# Fitting an antibody to a helical surface of YneJ

A surface that mixes oily and charged side chains sets a binder two tasks at once: it must shield the hydrophobic groups from water while leaving the polar ones either solvated or paired. The site considered here, on the transcriptional regulator YneJ from Gammaproteobacteria, posed this problem. Its helices and loops presented leucine, isoleucine and phenylalanine alongside acids, amides and exposed backbone.

Target sequence: MDLTQLEMFNAVAEAGSITQAAAKVHRVPSNLTTRLRQLETELGVDLFIRENQRLRLSPAGHNFYAIANKFSR

Starting antibody Fv: VH: QVQLQQSGPRLVRPSQTLSLTCAISGDSVNTDLVGWSWIRQSPSRGLEWLGRTLYLGKWENKYAVSVESRITVNPDTSRNQFTLQLNSVTPEDTALYYCARIRHEINYKAPFDYWGQGTLVTVSS VL: QSALTQPASVSGSPGQSITISCTGTSSNIGGGNYVHWYQQHPDKAPKVLLYETRPYSSGVSSRFSGSKSGNTASLTISGLQAEDQADYHCQSLDPNREWVFGGGTKLTVL

Co-folded model of the target and the binder:
């Protein structure tokens, strides 16, 4: 996993919103959505769930967050 | 360095369960973000991905739609191996079966980088 | 029936260049998903040849290269050699979270 993909994941996890995360990482929302879908497709699991009109980490999302952020470069 | 060694019976009768084992050396079956897959090959369908087990804090399994009702892929950390179980086989399941590794930690473009030697399984009466 | 379409066979003489195509759809290759190439000699397991368009490792000759445009990826082998005679498989990732392969191409060196 490259650093840009992890930055996009972390931004969404923190913001709970694709639109707000896209602004933070200086991307259009559709680009961010596409990259996150590719990550979830590669892993074969959903990393986010929609809860109360916000995105939150799924159980797999919490595990991925903990594991992937130990690979700081 | 990483080696995948396959074992299991080569002849299975229709309606029985096909069971294969893939023993791992040079890596661990529960390495974070490393997936372990079964892929089969036949003249009519070529290479066909069947399923993968992945450790991501807990075991996350994914199966191809074509076999998802019949397949189980099980990791075994104590023996450092993983198995394929394919239930209710028919002659159409006759194929050369491979186990293979996929490292998701690299990026979303992970290839199958290590393969077992292959096991030809014939399903016949 | 494979999700990615490859020619069943291709042939060439030593020293020539040949190209093997791999055509998918807008949902896999055309949607920006990667394409990897595997080489499989007789009675051997497949091995990674190209990571996208480039040799996977230093053990893979620079005679092997790839390209991708629209829904189609291509593997080119320049300076064809007898040991290049093998089966070649392309592979991508479907939006349904399945790893998908081409039907394979048998390369014959004349």
């Amino acid at each position: 996993m490259d650093l840009t993909q992890l930055e996009m994941f972390n931004a969404v996890a923190e913001a709970g919103s694709i639109t707000q995360a896209a602004a933070k990482v200086h991307r259009v929302p559709s680009n961010l959505t596409t990259r996150l879908r590719q990550l979830e497709t590669e892993l074969g699991v959903d990393l986010f769930i929609r809860e109360n009109q916000r995105l939150r980490l799924s159980p797999a999302g919490h595990n991925f967050y903990a594991i992937a952020n130990k690979f700081s470069r | 360095q990483v080696q995948l060694q396959q074992s299991g019976p080569r002849l299975v009768r229709p309606s029985q369960t096909l069971s294969l084992t893939c023993a791992i050396s040079g890596d661990s079956v529960n390495t974070d973000l490393v997936g372990w897959s079964w892929i089969r090959q036949s003249p009519s369908r070529g290479l066909e991905w069947l399923g993968r087990t992945l450790y991501l804090g807990k075991w996350e399994n994914k199966y191809a739609v074509s076999v998802e009702s019949r397949i189980t892929v099980n990791p075994d950390t104590s023996r450092n191996q993983f198995t394929l179980q394919l239930n209710s086989v028919t002659p159409e399941d006759t194929a050369l079966y491979y186990c293979a590794r996929i490292r998701h930690e690299i990026n979303y473009k992970a290839p199958f980088d290590y393969w077992g030697q292959g096991t030809l399984v014939t399903v016949s009466s | 029936q494979s999700a990615l379409t490859q020619p069943a066979s291709v042939s060439g003489s030593p020293g020539q260049s040949i190209t093997i195509s791999c055509t998918g759809t807008s949902s896999n290759i055309g949607g920006g998903n990667y394409v990897h190439w595997y080489q499989q000699h007789p009675d051997k397991a497949p091995k990674v040849l190209l990571y996208e368009t480039r040799p996977y490792s230093s053990g893979v000759s620079s005679r092997f290269s790839g390209s991708k445009s629209g829904n189609t990826a291509s593997l080119t082998i320049s300076g064809l050699q007898a040991e290049d005679q093998a089966d070649y498989h392309c592979q991508s990732l479907d939006p349904n979270r399945e790893w998908v392969f081409g039907g394979g191409t048998k390369l014959t060196v004349l």

Every structure and every gain, loss or tie described below was computed, and none was measured. Antibody residues are marked HC (heavy chain) or LC (light chain) and numbered sequentially along each chain; residues without a chain label belong to the target. Each variant was compared with the template, meaning the best design up to that point.

In the starting model, HC Asp32, HC Leu33 and HC Leu56 covered the target helix bearing Asn63, Phe64 and Ile67. HC Arg52, HC His104, LC Leu93 and LC Arg97 gathered around the stretch from Thr41 to Asp46, while HC Asn107 lay against Met1.

## 1. LC L93D

The substitution LC L93D was predicted to weaken binding greatly. In the template, this CDR-L3 leucine rested against Thr41 and Glu42, whereas the variant could not be placed reliably on the target. Aspartate offers less nonpolar surface and would bring a negative charge close to Glu42, so lost packing and repulsion were both plausible causes.

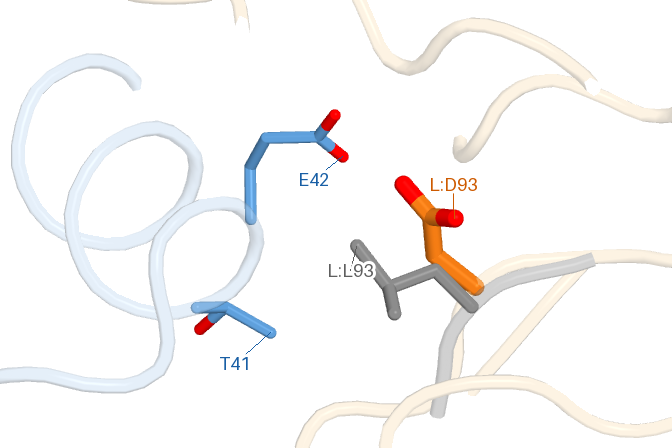
LC L93D near target Thr41 and Glu42, overlaid on the template pose, with the old side chain gray, the new one orange and target residues blue. Throughout, dashed lines are the polar contacts of just the one model drawn; only those that persist from model to model count as bonds in the text.

## 2. HC K109N

With HC K109N, predicted binding was sharply reduced. The CDR-H3 lysine had only grazed Glu42, and the asparagine variant had no dependable binding geometry. So slight a contact did not explain the size of the loss. The positive charge may have complemented the acidic surface at a distance, or the lysine may have supported its own loop.

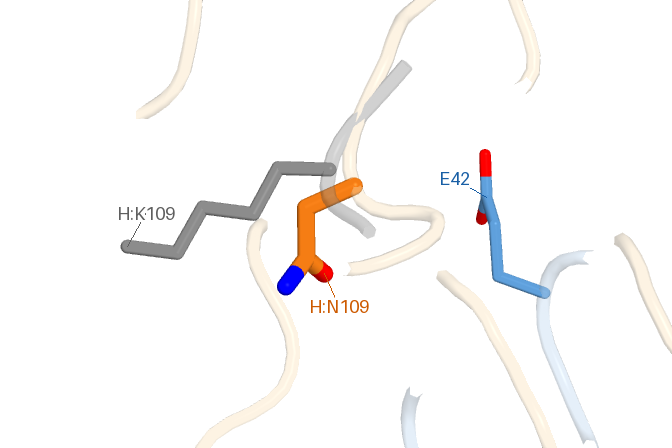
HC K109N beside target Glu42, overlaid on the template pose.

## 3. HC N107Y

The HC N107Y variant was predicted to bind worse. Asparagine at this CDR-H3 position had leaned on Met1, but with tyrosine the arrangement of the complex became uncertain. An aromatic ring may have been a poor substitute for a compact polar amide beside the target's N-terminus.

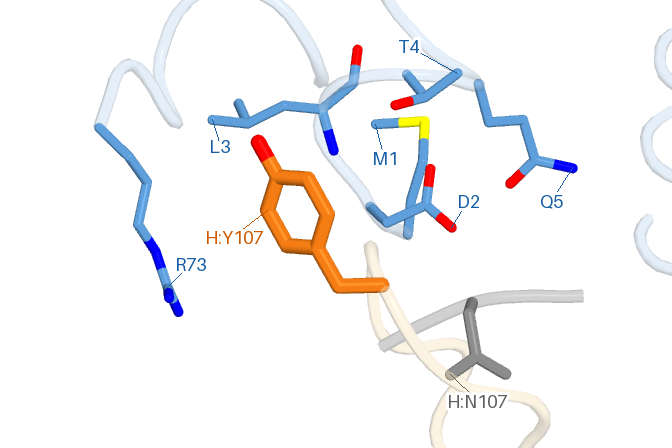
HC N107Y on the template pose, with target residues Met1 through Gln5 and Arg73.

## 4. HC I102Y/E105D and LC R97E

Combining HC I102Y/E105D with LC R97E was predicted to weaken binding severely, and it yielded no trustworthy complex. In the template, LC Arg97 had lain against Thr41 and Gly44 and formed a salt bridge with Asp46. In CDR-H3, HC Glu105 had only brushed Met1, and HC Ile102 had no consistent target contact.

Turning a salt bridge into a pair of like charges was a likely liability. However, a residue away from the target can still shape a loop, and the three effects could not be separated.

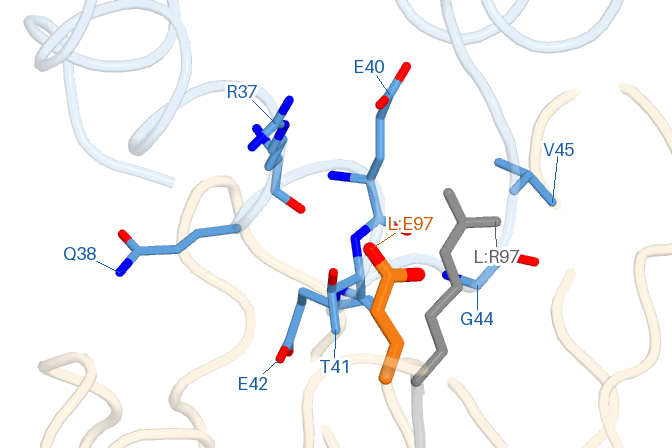
LC R97E on the template pose, near target residues including Glu40, Thr41 and Gly44.

## 5. HC N107W

Predicted binding was reduced by HC N107W. The asparagine's contact with Met1 gave way to an uncertain placement, as it had with tyrosine. Both aromatic results suggested that extra surface area did not make up for losing the small amide.

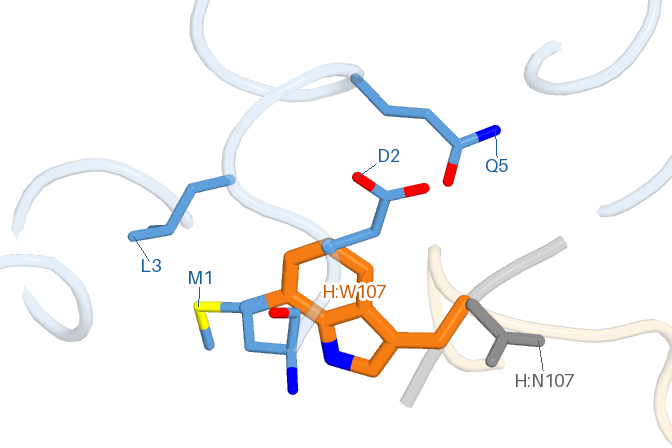
HC N107W with target Met1, Asp2, Leu3 and Gln5.

## 6. HC E60R/N107I/Y108F

The triple variant HC E60R/N107I/Y108F was predicted to bind much worse. Beforehand, HC Glu60 in CDR-H2 had contacted Val45, HC Asn107 had met Met1, and HC Tyr108 had skimmed Glu42. Afterward, the model settled on no convincing orientation. The substitutions reversed a charge, replaced an amide with a hydrocarbon and removed a hydroxyl, and any of these could have contributed.

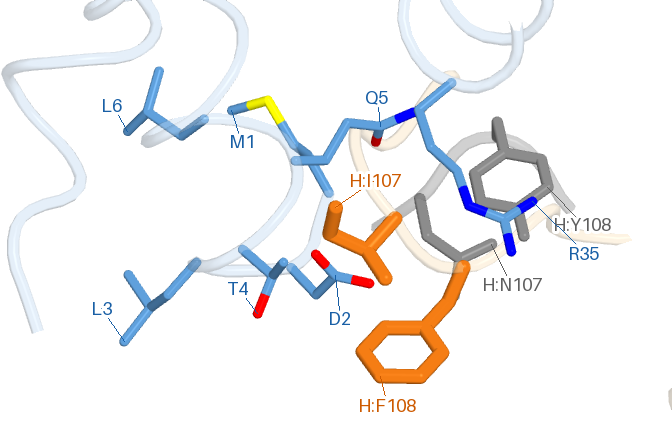
HC N107I/Y108F on the template pose, with target residues Met1 through Leu6 and Arg35.

## 7. HC G57Q

HC G57Q brought a large drop in predicted binding. This CDR-H2 glycine had sat at the very edge of contact with Asn63 and Ile67, and the glutamine variant could not be positioned with confidence. Glycine fits tight spaces and adopts backbone angles that strain other residues, so either crowding or a distorted turn could have been responsible.

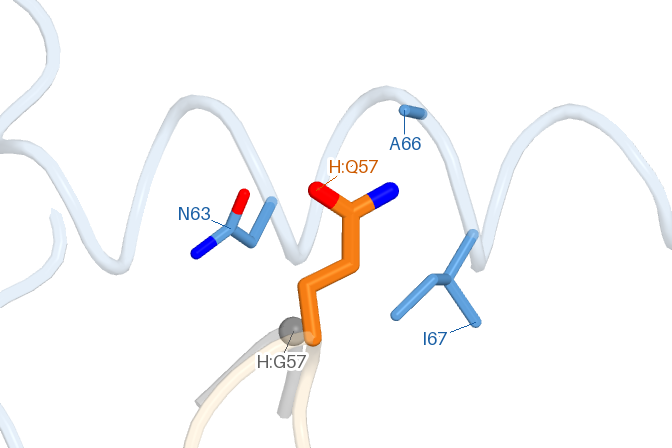
HC G57Q on the template pose, near target Asn63, Ala66 and Ile67.

## 8. HC D32N

HC D32N was predicted to strengthen binding, and the variant became the template. Both the old and new CDR-H1 side chains lay against Ile67. Elsewhere, HC Leu33 gained contact with Met1, and LC Arg97 gained a salt bridge with Glu40.

Asparagine has nearly the shape of aspartate but no charge. It probably cost less to withdraw from water beside a hydrophobic isoleucine, which illustrates how a contact can improve without changing partners.

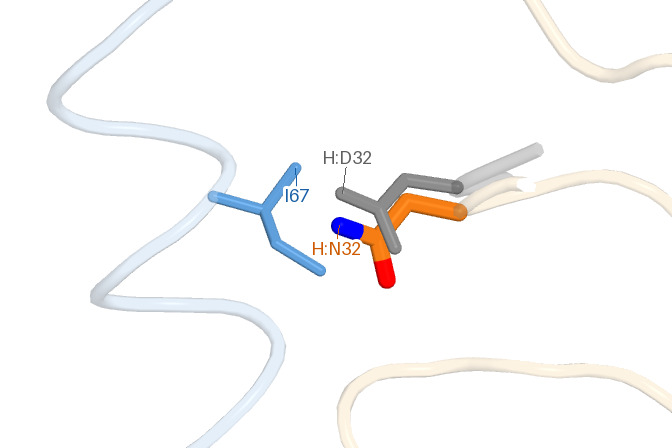
HC D32N beside target Ile67.

## 9. HC N32D/L56N and LC T53D

The variant carrying HC N32D/L56N and LC T53D was predicted to bind far worse, with no reliable bound arrangement. HC Leu56 in CDR-H2 had nestled against Ala60, Phe64 and Ile67 while its backbone hydrogen-bonded to Asn63, and a polar asparagine seemed ill suited to that patch. HC N32D also undid the favorable change beside Ile67. LC Thr53 in CDR-L2 had made no lasting target contact. The share of each substitution remained unknown.

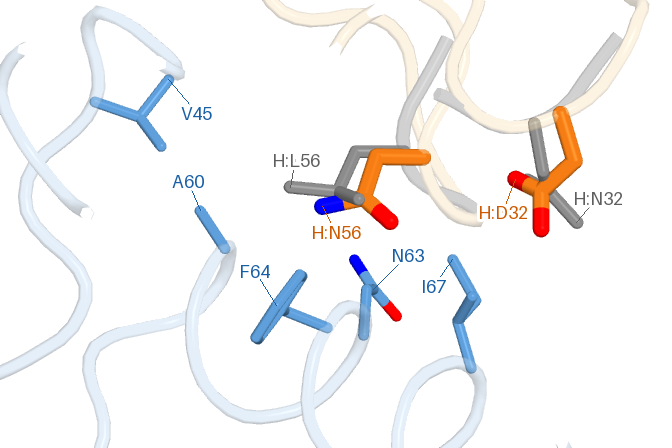
HC N32D/L56N on the template pose, with target Val45, Ala60, Asn63, Phe64 and Ile67.

## 10. LC G31S

Predicted binding was essentially unchanged by LC G31S, so the template kept its glycine. Neither residue at this CDR-L1 position engaged the target consistently, which fitted the neutral result. A contact between HC Asn107 and Asp2 disappeared without evident cost.

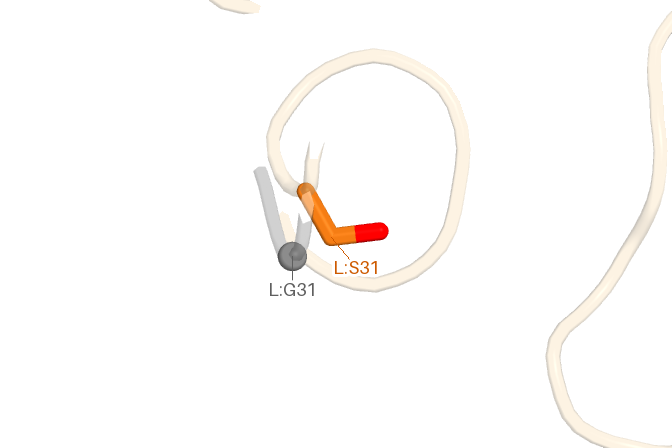
LC G31S, with no target residue close enough to be drawn.

## 11. LC R97S

LC R97S left predicted binding about the same and was not carried forward. Arginine had formed salt bridges with Glu40 and Asp46 and rested on Thr41; serine instead hydrogen-bonded to the Thr41 backbone. The contact between HC Asn107 and Asp2 was again lost.

Surface salt bridges often yield little net benefit, because water already solvates the charges well. A short side chain bonding to backbone may therefore have been an even trade.

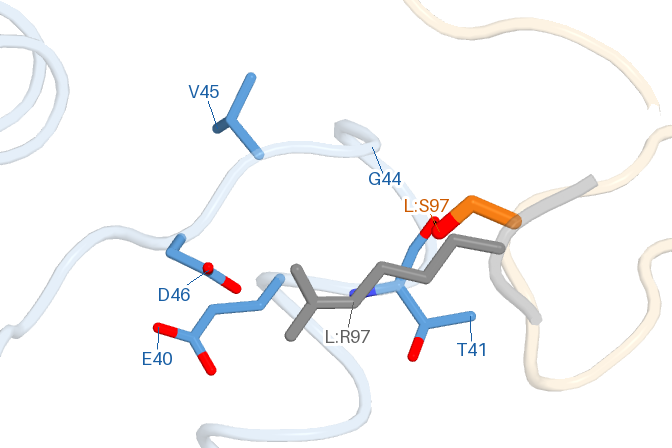
LC R97S with target Glu40, Thr41, Gly44, Val45 and Asp46.

## 12. LC N33Y

With LC N33Y, predicted binding was greatly improved, making this variant the template. The CDR-L1 asparagine had no persistent target contact, but tyrosine lay against Gln38 and Thr41 and hydrogen-bonded to Thr41. New hydrogen bonds also joined HC Arg52 to the Gly44 backbone and the LC Gly31 backbone to Gln38, while HC Asn107 lost contact with Asp2.

The longer side chain apparently bridged a gap, offering a ring for packing and a hydroxyl suited to this polar face of the helix.

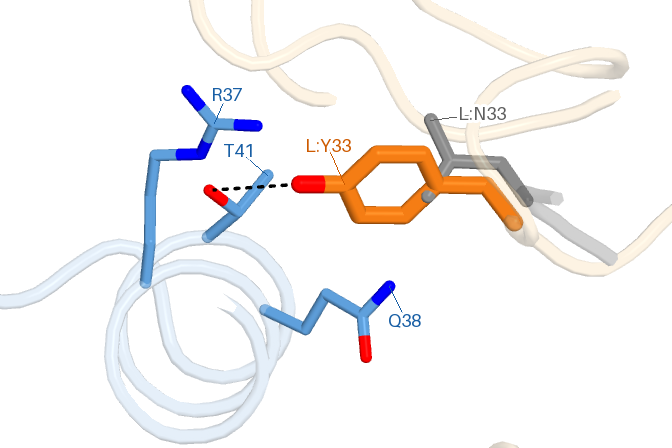
LC N33Y with target Arg37, Gln38 and Thr41.

## 13. HC I106V and LC G32S/E98Q

Together, HC I106V and LC G32S/E98Q were predicted to strengthen binding, and all three entered the template. Valine in CDR-H3 occupied the same hydrophobic cluster as isoleucine, formed by Leu3, Leu6 and Phe71. Like their predecessors, LC Ser32 only grazed Gln38, and LC Gln98 only grazed Thr41 and Gly44.

The unchanged contacts did not explain the gain. An easier fit for valine or one less negative charge near an acidic region was possible, but no substitution was tested alone.

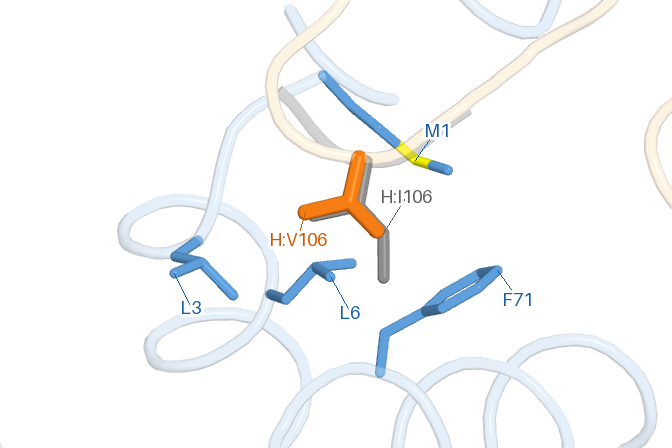
HC I106V among target Met1, Leu3, Leu6 and Phe71.

## 14. HC L54Y

The HC L54Y variant was predicted to bind much worse. The CDR-H2 leucine had scarcely reached Leu43 and Val45, whereas tyrosine pressed against both. HC His104 gained a hydrogen bond to the Glu42 backbone, and new packing joined HC Asn107 to Leu3 and LC Arg97 to Thr41.

However, HC Leu56 lost its backbone hydrogen bond to Asn63, and HC Glu60 lost contact with Ala60. The larger ring may have levered CDR-H2 away from that helix, a cost that the added contacts did not repay.

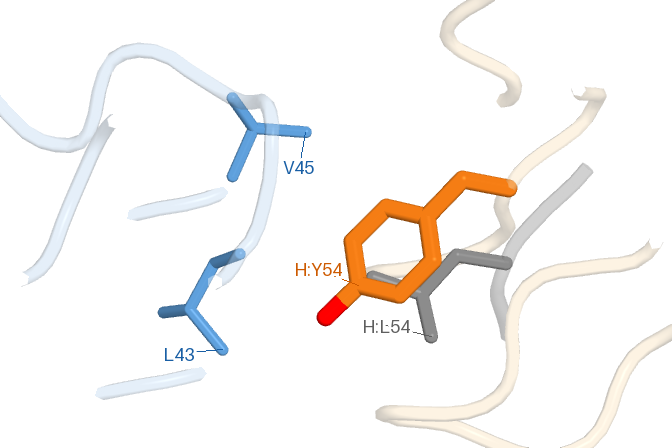
HC L54Y beside target Leu43 and Val45.

## 15. HC N32I/G57R and LC L93R

Predicted binding fell steeply with HC N32I/G57R and LC L93R, and no credible complex emerged. In the template, HC Asn32 had touched Ile67, HC Gly57 had brushed Asn63, and LC Leu93 had covered Thr41 and Glu42. Both arginines occupied positions where a single substitution had already fared badly, which made them reasonable suspects without clearing the isoleucine.

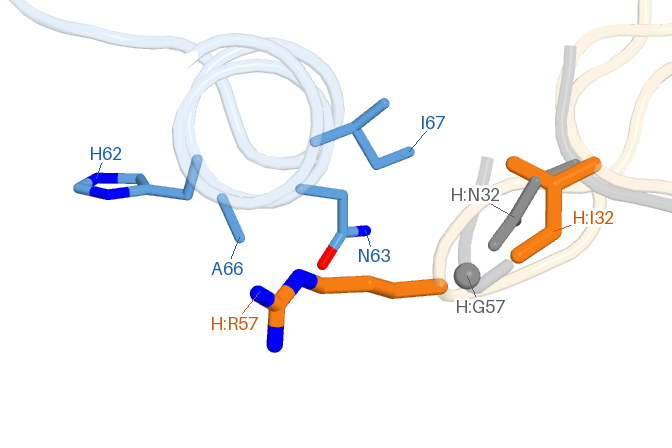
HC N32I/G57R on the template pose, with target His62, Asn63, Ala66 and Ile67.

## 16. HC N107I

On its own, HC N107I was predicted to weaken binding greatly. In this template, the asparagine hydrogen-bonded to the Met1 backbone through its main chain and to the Leu3 backbone through its side chain. Isoleucine made neither bond and contacted Leu39 instead.

HC Val106 also parted from Leu3, HC Glu60 from Ala60, and HC Arg52 lost its bond to the Gly44 backbone. A hydrogen bond from HC His104 to the Glu42 backbone and a salt bridge from LC Arg97 to Asp46 did not compensate. Taken with the aromatic variants, this suggested that the compact amide helped align CDR-H3 with the target's N-terminus.

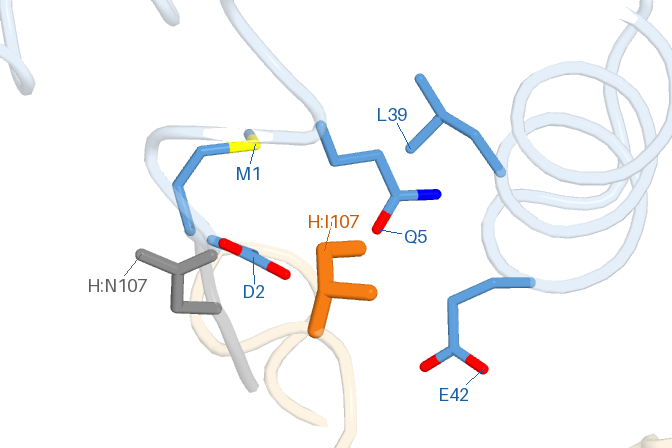
HC N107I, with the template laid onto the variant's pose, near target Met1, Asp2, Gln5, Leu39 and Glu42.

## The best design

Variant 13 ranked highest and was predicted to bind far better than the starting antibody, with a confidently modelled interface. It carried HC D32N/I106V and LC G32S/N33Y/E98Q.

Final sequence: VH: QVQLQQSGPRLVRPSQTLSLTCAISGDSVNTNLVGWSWIRQSPSRGLEWLGRTLYLGKWENKYAVSVESRITVNPDTSRNQFTLQLNSVTPEDTALYYCARIRHEVNYKAPFDYWGQGTLVTVSS VL: QSALTQPASVSGSPGQSITISCTGTSSNIGGSYYVHWYQQHPDKAPKVLLYETRPYSSGVSSRFSGSKSGNTASLTISGLQAEDQADYHCQSLDPNRQWVFGGGTKLTVL

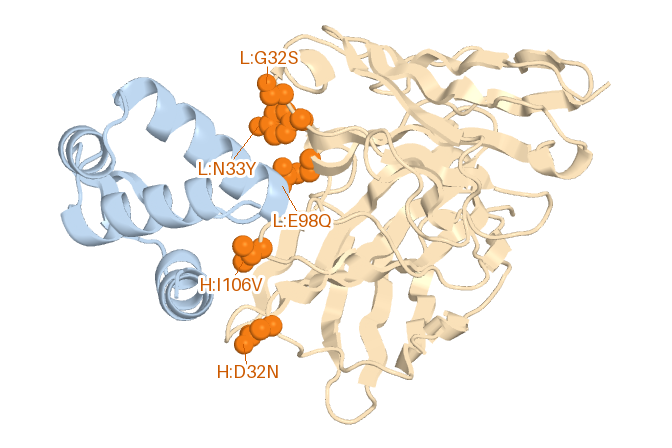
The whole final complex, with the target pale blue, the antibody pale orange and side chains that differ from the start as orange spheres.

## What the predictions favored at this site

The predictions favored aliphatic side chains on the hydrophobic patches: HC Leu33 and HC Leu56 at the helix bearing Phe64 and Ile67, and HC Val106 against Leu3, Leu6 and Phe71. Beside Ile67, neutral HC Asn32 was preferred to aspartate. Along the helix from Gln38 to Leu43, LC Tyr33 supplied valuable reach, LC Leu93 covered Thr41 and Glu42, and HC His104 and LC Trp99 met Leu43.

Exposed target backbone was matched with hydrogen-bonding partners: HC Arg52 at Leu43 and Gly44, and HC Asn107 and the HC Tyr108 main chain at the N-terminus. Serine was tolerated at LC positions 31 and 97 in the template where it was tried.

The predictions disfavored an acid at LC position 93, aromatic residues or isoleucine at HC position 107, and tyrosine at HC position 54. They also favored keeping HC Gly57 and HC Lys109, whose faint contacts gave little warning of how costly their replacement would be.